# A nanobody on the helices of a DNA-binding protein

The surface this nanobody covers belongs to a DNA-binding protein, possibly a single domain of it. It consists of a helical stretch near the C-terminus, where aromatic and aliphatic side chains alternate with polar ones, and a neighbouring patch built from a loop and short helical segments. All structures and outcomes here come from computation, and none from experiment.

Target sequence: MTDVKAIAKEVVKELKRGQSIVVTASDIALMCAYAPDSKPVRDMLADPTFPPCVSLVEGGTRRYLRKDVERWIERKFQDESRLALQTFRA

Starting nanobody: QVQLQESGGGLVQPGGSLRLSCAASGSISSFNPMGWYRQAPGKQREPVAISLTNGITYYAEPVKGRFTISRDNAQNKVYLQMNSLKPEDTAVYYCWLLNVSYRRESWGQGTQVTVSS

A model of the two together, with the target as the first chain:
């Protein structure tokens, strides 16, 4: 007989693989391990180079494409790494 | 603008361990490498370890394999686990943070680590 706990574990695993294609400010905070509605997250969203919102509903919660946010974060991290290593080695 | 508070220094015998902690407060940016420097008496301050915002780390050669840096972005803290301590590790250890947006360094007051028999 198939173990019910094993089936439930597999269902949870499949749900995690279906991560949302769109993300909110709260999701972005979690992606970066920052506290929700924290200054680092607010500053990120206010950066002129941050990806455009993809929400079509005026007045609704702003949503962003996960892949756009991930690419933006990676580019900013590459810049951070370059400056940090220059400063650290100096 | 950013305040750094170190803790965890002290006196330890060679081969011993210590864990340093540093809490950052104030105007924290989205990308803020954090790390540790040290300065022994009569020597120049030297880099020890750095943790980038995403947790990638770099170490000075004398401490590789013995020291481990880690960070907690939610609490704006950085830690330095120091194992297999040697008398040569005796120094004041300073927490360091770089504000990437303003290219501005912040320093803690320092915590003394003494490795002696």
């Amino acid at each position: 007989m198939t173990d019910v706990k094993a089936i439930a574990k597999e269902v949870v695993k499949e749900l995690k693989r279906g991560q949302s294609i769109v993300v909110t400010a709260s999701d972005i905070a979690l992606m970066c391990a920052y506290a929700p509605d924290s200054k680092p997250v607010r500053d990120m969203l206010a950066d002129p180079t941050f990806p455009p919102c993809v929400s079509l509903v005026e007045g609704g919660t702003r949503r962003y494409l996960r892949k756009d946010v991930e690419r933006w974060i990676e580019r900013k991290f590459q810049d951070e790494s370059r400056l940090a290593l220059q400063t650290f080695r100096a | 603008q950013v305040q750094l508070q170190e803790s965890g220094g002290g006196l330890v015998q060679p081969g011993g361990s210590l864990r340093l902690s540093c809490a950052a407060s104030g105007s924290i940016s989205s990308f803020n490498p954090m790390g540790w420097y040290r300065q022994a008496p009569g020597k120049q301050r030297e880099p020890v370890a750095i943790s980038l915002t995403n947790g990638i780390t770099y170490y000075a050669e004398p401490v590789k394999g013995r020291f481990t840096i880690s960070r907690d972005n939610a609490q704006n803290k950085v830690y330095l686990q120091m194992n297999s301590l040697k008398p040569e590790d005796t120094a004041v250890y300073y927490c360091w943070l770089l504000n990437v947006s303003y290219r501005r360094e912040s320093w803690g007051q320092g915590t003394q680590v003494t490795v002696s028999s």

Residues are numbered sequentially along each chain, without an antibody numbering scheme. Each round makes one or more swaps in the incumbent, the best nanobody so far, and is judged against it.

## CDR1 and the long helix

The first round makes the swap F31L in CDR1, where the phenylalanine rests against target W72, K76 and E80. The variant is predicted to bind far less tightly than the incumbent. The leucine lies against target D43 and M44 instead, and the binder's neighbouring S30 changes hydrogen-bond partners. Leucine probably lacks the broad, flat face needed to hold the loop against the helix.

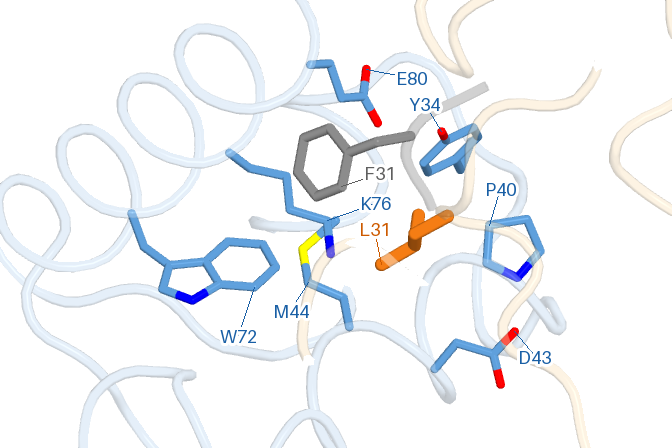
F31L near target M44, W72, K76 and E80, with the old side chain gray, the new one orange and target residues blue. Each close-up shows one of several predicted models, with close polar atoms joined by dashes; a bond that most other predictions lack is treated as absent in the text.

The next round combines P33H, L52F and V100A, one in each CDR. The proline touches target E80 and A84, the leucine F77 and S81, and the valine E80 and L83. Together the swaps appear to compromise predicted binding severely. No reliable bound arrangement emerges, so the loss cannot be traced to any one of them.

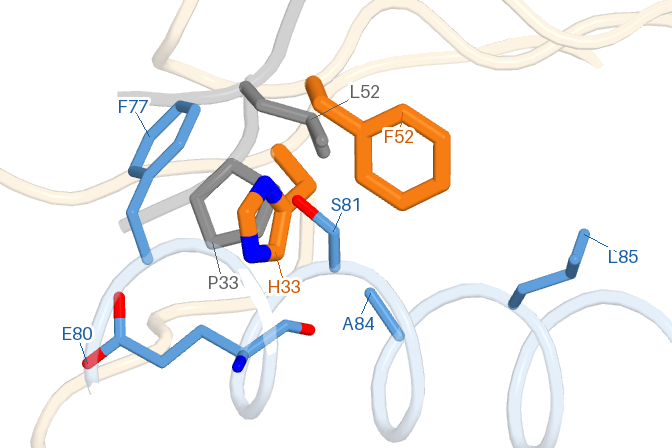
L52F and P33H beside target F77, E80, S81 and A84.

R103F replaces a CDR3 arginine that leans on target L83. Think of it as a downgrade to predicted binding, although the phenylalanine still touches L83. A hydrophobic ring seems a natural partner for leucine, and the contacts do not explain the result.

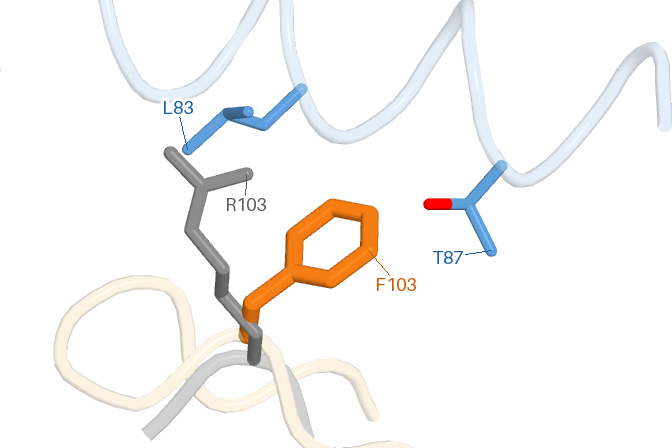
R103F beside target L83 and T87.

L52D changes the CDR2 leucine that lies against target F77 and S81. This variant is expected to bind much more weakly, and the model cannot place it with confidence. A likely reason is that aspartate gives up nonpolar contact with F77 while bringing a negative charge close to target E80.

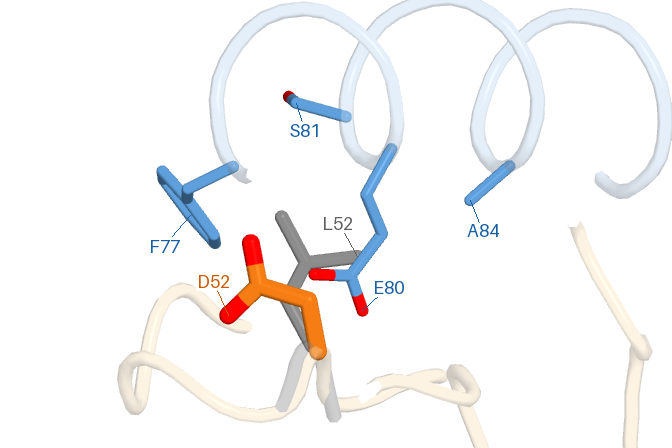
L52D, laid onto the incumbent's pose, with target F77, E80, S81 and A84.

## CDR1 and the patch around target D43

S29K alters a serine that only grazes target Y34 and P40. The swap appears to boost predicted binding, and the variant becomes the incumbent. The lysine reaches target D43 and forms a salt bridge, while the binder's G26 gains a backbone hydrogen bond to target K39. Binder S30 gives up its earlier hydrogen bonds, packs against target Y34 and P40, and now bonds to D43. Both the charge pairing and the resettling of the loop may contribute.

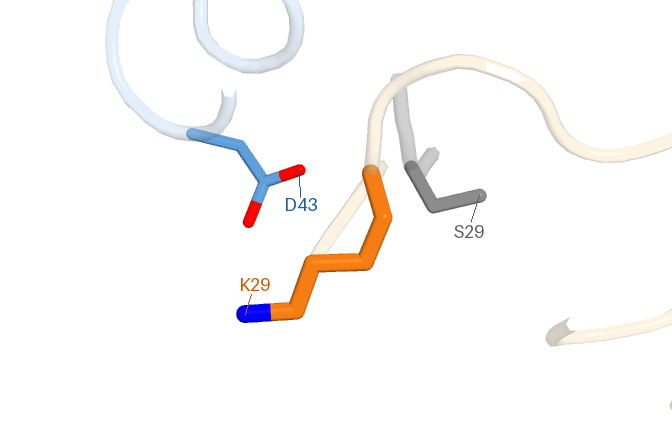
S29K with target D43.

I28Q, next door, replaces an isoleucine that brushes target K39 and P40. Think of it as neutral for predicted binding; the incumbent stays. Glutamine makes equally slight contact, which suggests that this position is too peripheral for the change in polarity to matter.

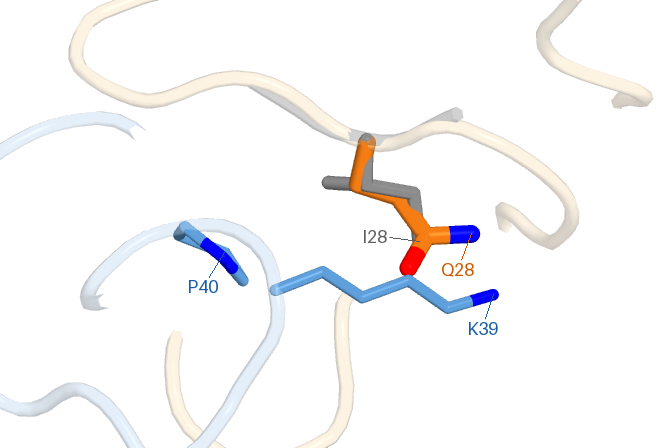
I28Q near target K39 and P40.

S30N, F31A and Y59W arrive together. The serine hydrogen-bonds to target D43 and touches Y34, P40 and M44. The phenylalanine now nestles among target C32, M44, W72, I73 and K76, whereas the tyrosine scarcely reaches F88. The variant is predicted to bind far less tightly and has no dependable pose. Removing the ring at position 31 is a plausible cause, given F31L, but this round does not isolate it.

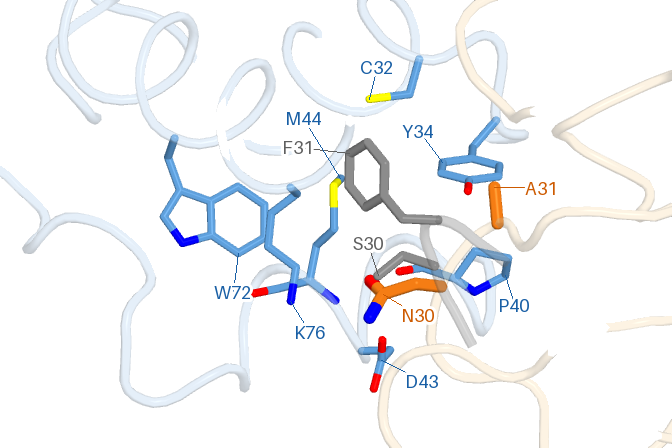
F31A and S30N, laid onto the incumbent's pose, with target Y34, D43, M44, W72 and K76.

## The end of the helix, from target L83 to F88

L98Y enlarges a CDR3 leucine that sits against target L83. In the model, this appears to compromise binding. Tyrosine keeps the L83 contact, but binder P33 and I50 both lose touch with target A84 as other contacts form along the helix. The larger ring may nudge the helix out of its close fit.

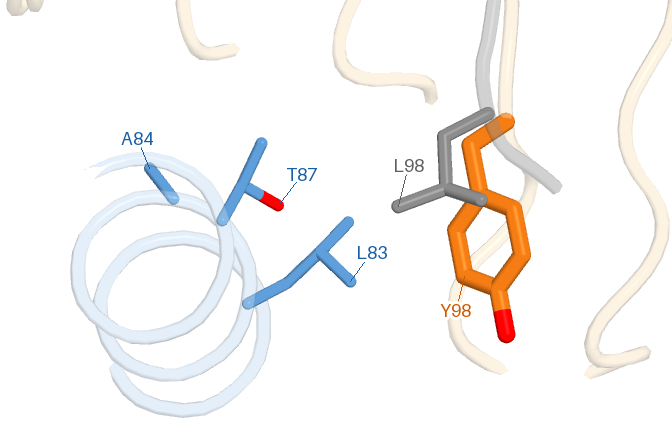
L98Y beside target L83, A84 and T87.

I50Y, I56D and Y58M rework CDR2, where I50 touches target A84 and F88, I56 touches F77, and Y58 touches L85. Think of the set as an upgrade to predicted binding; all three swaps pass into the new incumbent. Y50 spans target A84, L85 and F88, M58 meets F88, and D56 stays against F77. In the framework, binder R71 gains a salt bridge to target E80. Fuller coverage of the hydrophobic end of the helix may explain the gain, though no single swap can be credited.

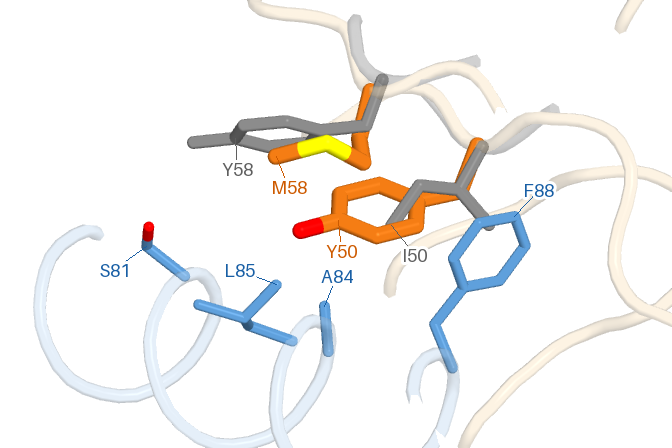
I50Y and Y58M with target S81, A84, L85 and F88.

## The seat of CDR1 and its neighbours

S30Y replaces the serine that hydrogen-bonds to target D43 and lies against Y34, P40 and M44. The variant is computed to bind less tightly than the incumbent. Tyrosine reaches further, touching target W72 and bonding to D47, but the hydrogen bonds to D43 disappear, as does the one from binder G26 to target K39. The extra bulk probably unseats a loop that fits better with a small residue here.

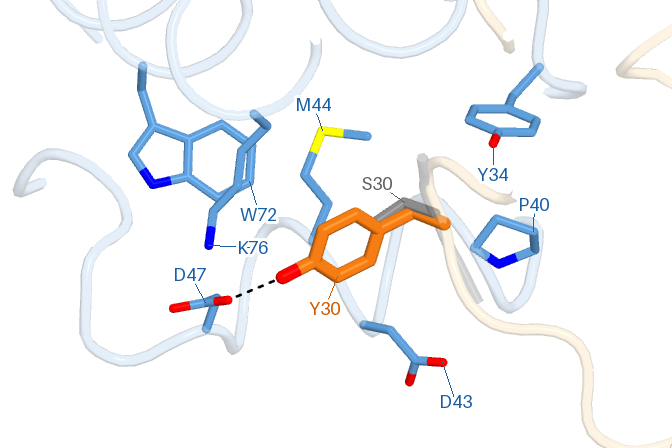
S30Y among target Y34, P40, D43, M44, D47 and W72.

F31W, P33L and L98T follow. The phenylalanine contacts target C32, M44, I73 and K76, the proline E80 and A84, and the leucine L83 and T87. The combination appears to weaken predicted binding greatly, leaving no trustworthy pose. Two enlarged CDR1 side chains could crowd the interface, but their effect cannot be separated from that of the threonine.

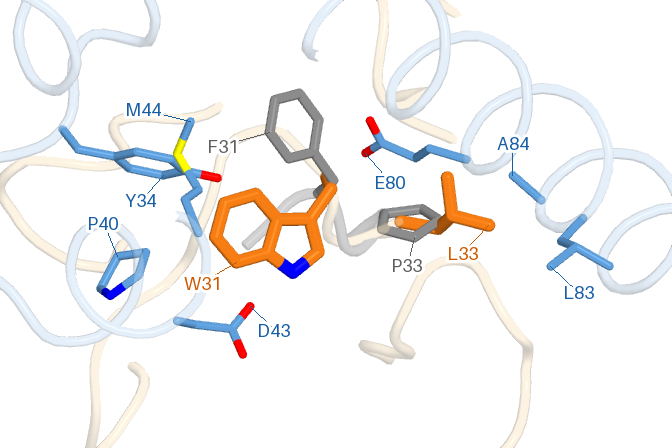
F31W and P33L, laid onto the incumbent's pose, with target Y34, M44, E80 and A84.

Another round joins K29Y, P33K and Y50F. The lysine lies against target D43, the proline against E80 and A84, and the tyrosine across A84, L85 and F88. Think of this as a large downgrade to predicted binding, with the docking left uncertain. A charge, a backbone constraint and a hydroxyl all go at once, so it says little about any one of them.

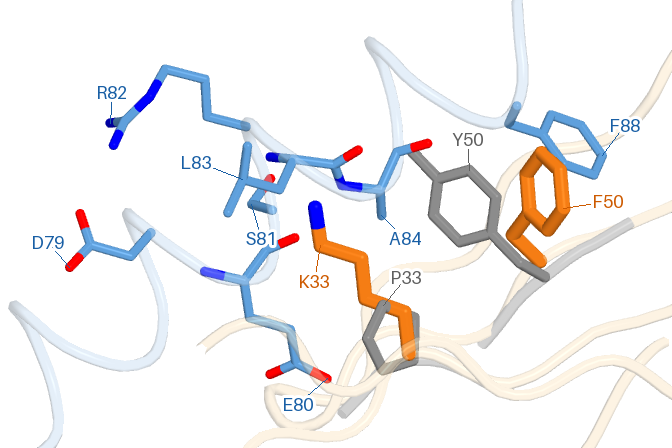
P33K and Y50F, laid onto the incumbent's pose, with target E80, L83, A84 and F88.

P33K is also tried with D56M and W96A. Besides the proline's contacts with target E80 and A84, these swaps affect the aspartate on F77 and the tryptophan on T87. The variant is predicted to bind much less tightly and finds no convincing placement. Lysine might pair with E80 in principle, but it may be too long for the space the proline fills, and the missing tryptophan could matter as well.

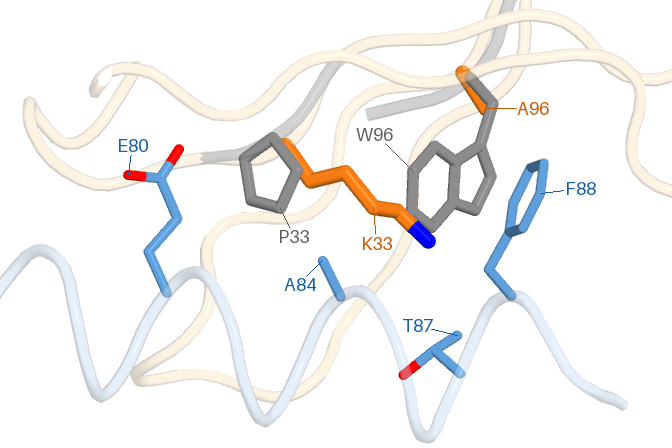
P33K and W96A, laid onto the incumbent's pose, with target E80, A84, T87 and F88.

## The helix face around target F77, E80 and L83

T53N changes a CDR2 threonine that hydrogen-bonds to target E80 through both backbone and side chain. This swap alone appears to cut predicted binding sharply, and no well-defined complex remains. Asparagine can also donate hydrogen bonds, but its donor sits further from the backbone. The carboxylate probably needs the spacing that threonine provides.

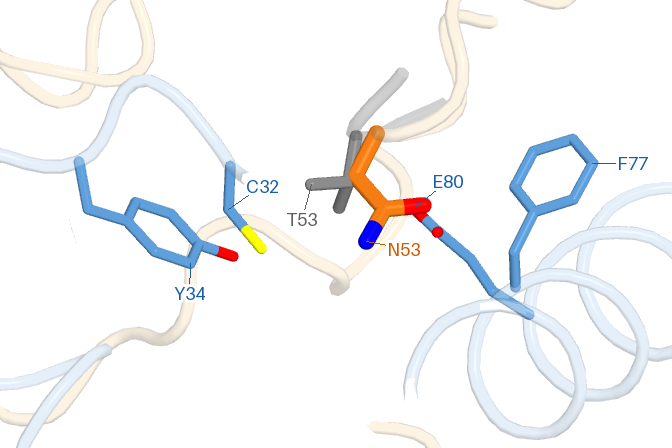
T53N, laid onto the incumbent's pose, with target C32, Y34, F77 and E80.

R103F returns on the present incumbent, whose arginine still leans on target L83. It again counts as a downgrade to predicted binding. The ring keeps the L83 contact and binder K29 regains a salt bridge to target D43, but binder Y50 loses target L85 and binder R71 loses its bridge to E80. A small shift of the whole interface may be responsible here.

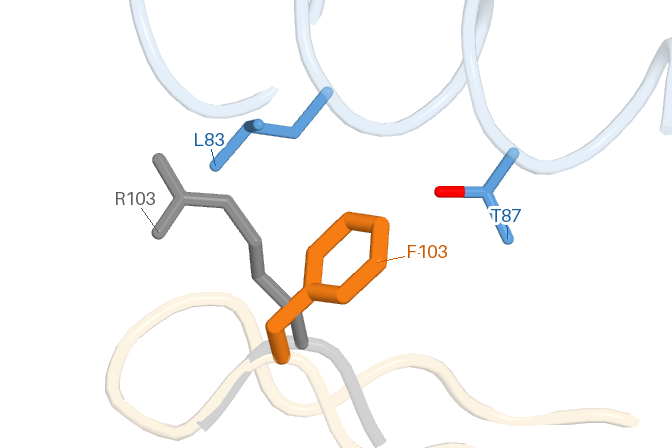
R103F with target L83 and T87.

N54S shortens a CDR2 asparagine that touches target F77. The variant is expected to bind about as tightly as the incumbent, which is retained. Serine still reaches F77, and binder F31 and T53 pick up contact with that ring as L52 and D56 lose it. These changes may simply offset one another.

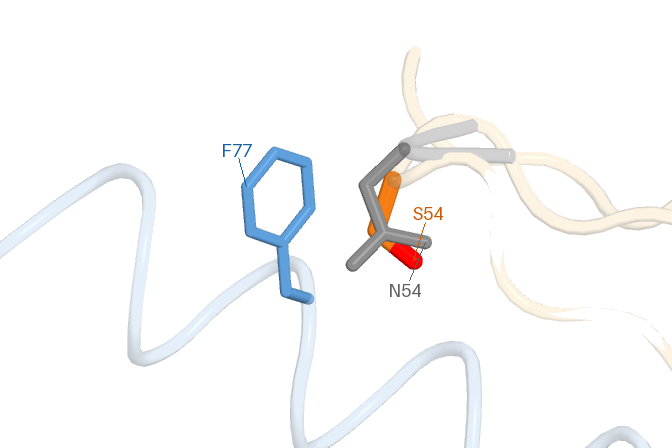
N54S beside target F77.

F31T, V100Q and R103I are made together. The phenylalanine sits among target C32, M44, I73 and K76, while the valine and arginine both touch L83. The set appears to damage predicted binding heavily, and its pose is unresolved. This fits a need for phenylalanine at position 31, though the CDR3 swaps may share the blame.

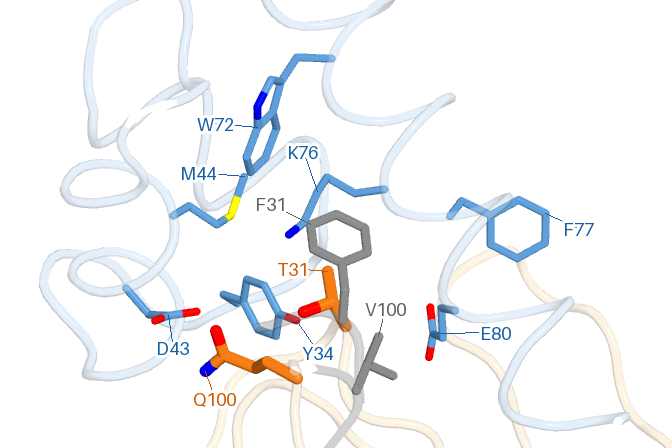
F31T and V100Q, laid onto the incumbent's pose, with target M44, W72, K76 and E80.

L52R, T53Y and D56Y enlarge three CDR2 residues: the leucine on target F77, E80 and S81, the threonine bonded to E80, and the aspartate on F77. Think of them as a major downgrade to predicted binding, with no credible pose. Crowding and the loss of the threonine hydroxyl are both reasonable suspects.

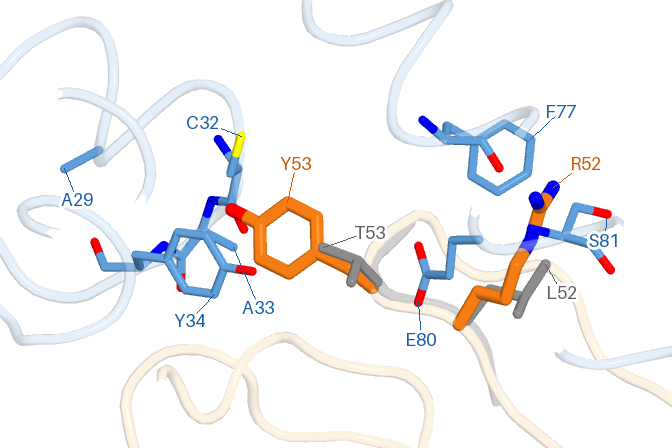
L52R and T53Y, laid onto the incumbent's pose, with target Y34, F77, E80 and S81.

L52K changes only the leucine that covers target F77, E80 and S81. The variant is predicted to bind less tightly than the incumbent. Lysine touches E80 and hydrogen-bonds to S81, but it leaves F77, and the salt bridge from binder R71 to E80 is lost. As with aspartate, a charged group seems a poor exchange for leucine's nonpolar surface.

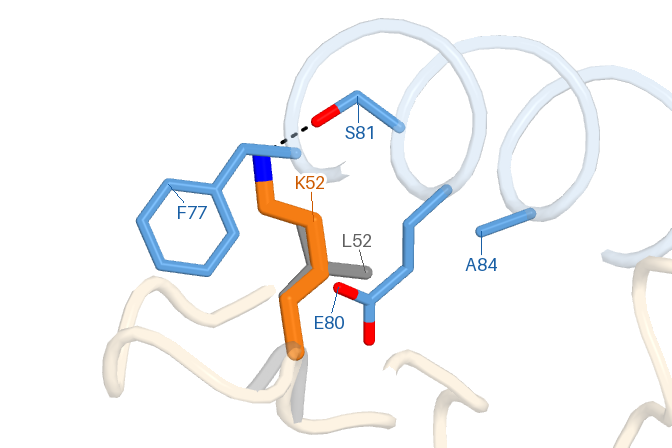
L52K with target F77, E80, S81 and A84.

## The whole interface

The best design overall carries S29K, I50Y, I56D and Y58M. It is predicted to bind far better than the starting nanobody, and its interface is modelled with confidence.

Final nanobody: QVQLQESGGGLVQPGGSLRLSCAASGSIKSFNPMGWYRQAPGKQREPVAYSLTNGDTMYAEPVKGRFTISRDNAQNKVYLQMNSLKPEDTAVYYCWLLNVSYRRESWGQGTQVTVSS

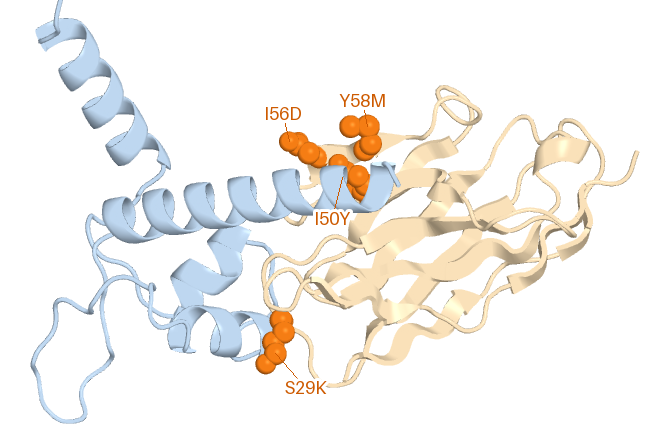
The final complex, with the target pale blue, the binder pale orange and the side chains that differ from the start as orange spheres.

On the patch around target D43, the predictions favor a lysine at binder position 29, although its salt bridge is not present in every model, and a small hydrogen-bonding serine at 30. They favor phenylalanine at 31, between target M44 and the long helix. Along that helix, they favor leucine at 52 against target F77 and threonine at 53 for target E80, which also pairs with binder R71. The hydrophobic end, target A84, L85 and F88, is well covered by binder Y50 and M58, supported only as a set with D56. Near target L83, binder L98 and R103 are preferred to the aromatic replacements tried.

Binder positions 28 and 54 tolerate the polar swaps tested, without predicted gain. The predictions argue against bulk at 30 or 98, leucine at 31, either charge at 52, and even the modest change to asparagine at 53. Binder P33 is prudent to keep, since every variant lacking it fares far worse, although it is never changed alone.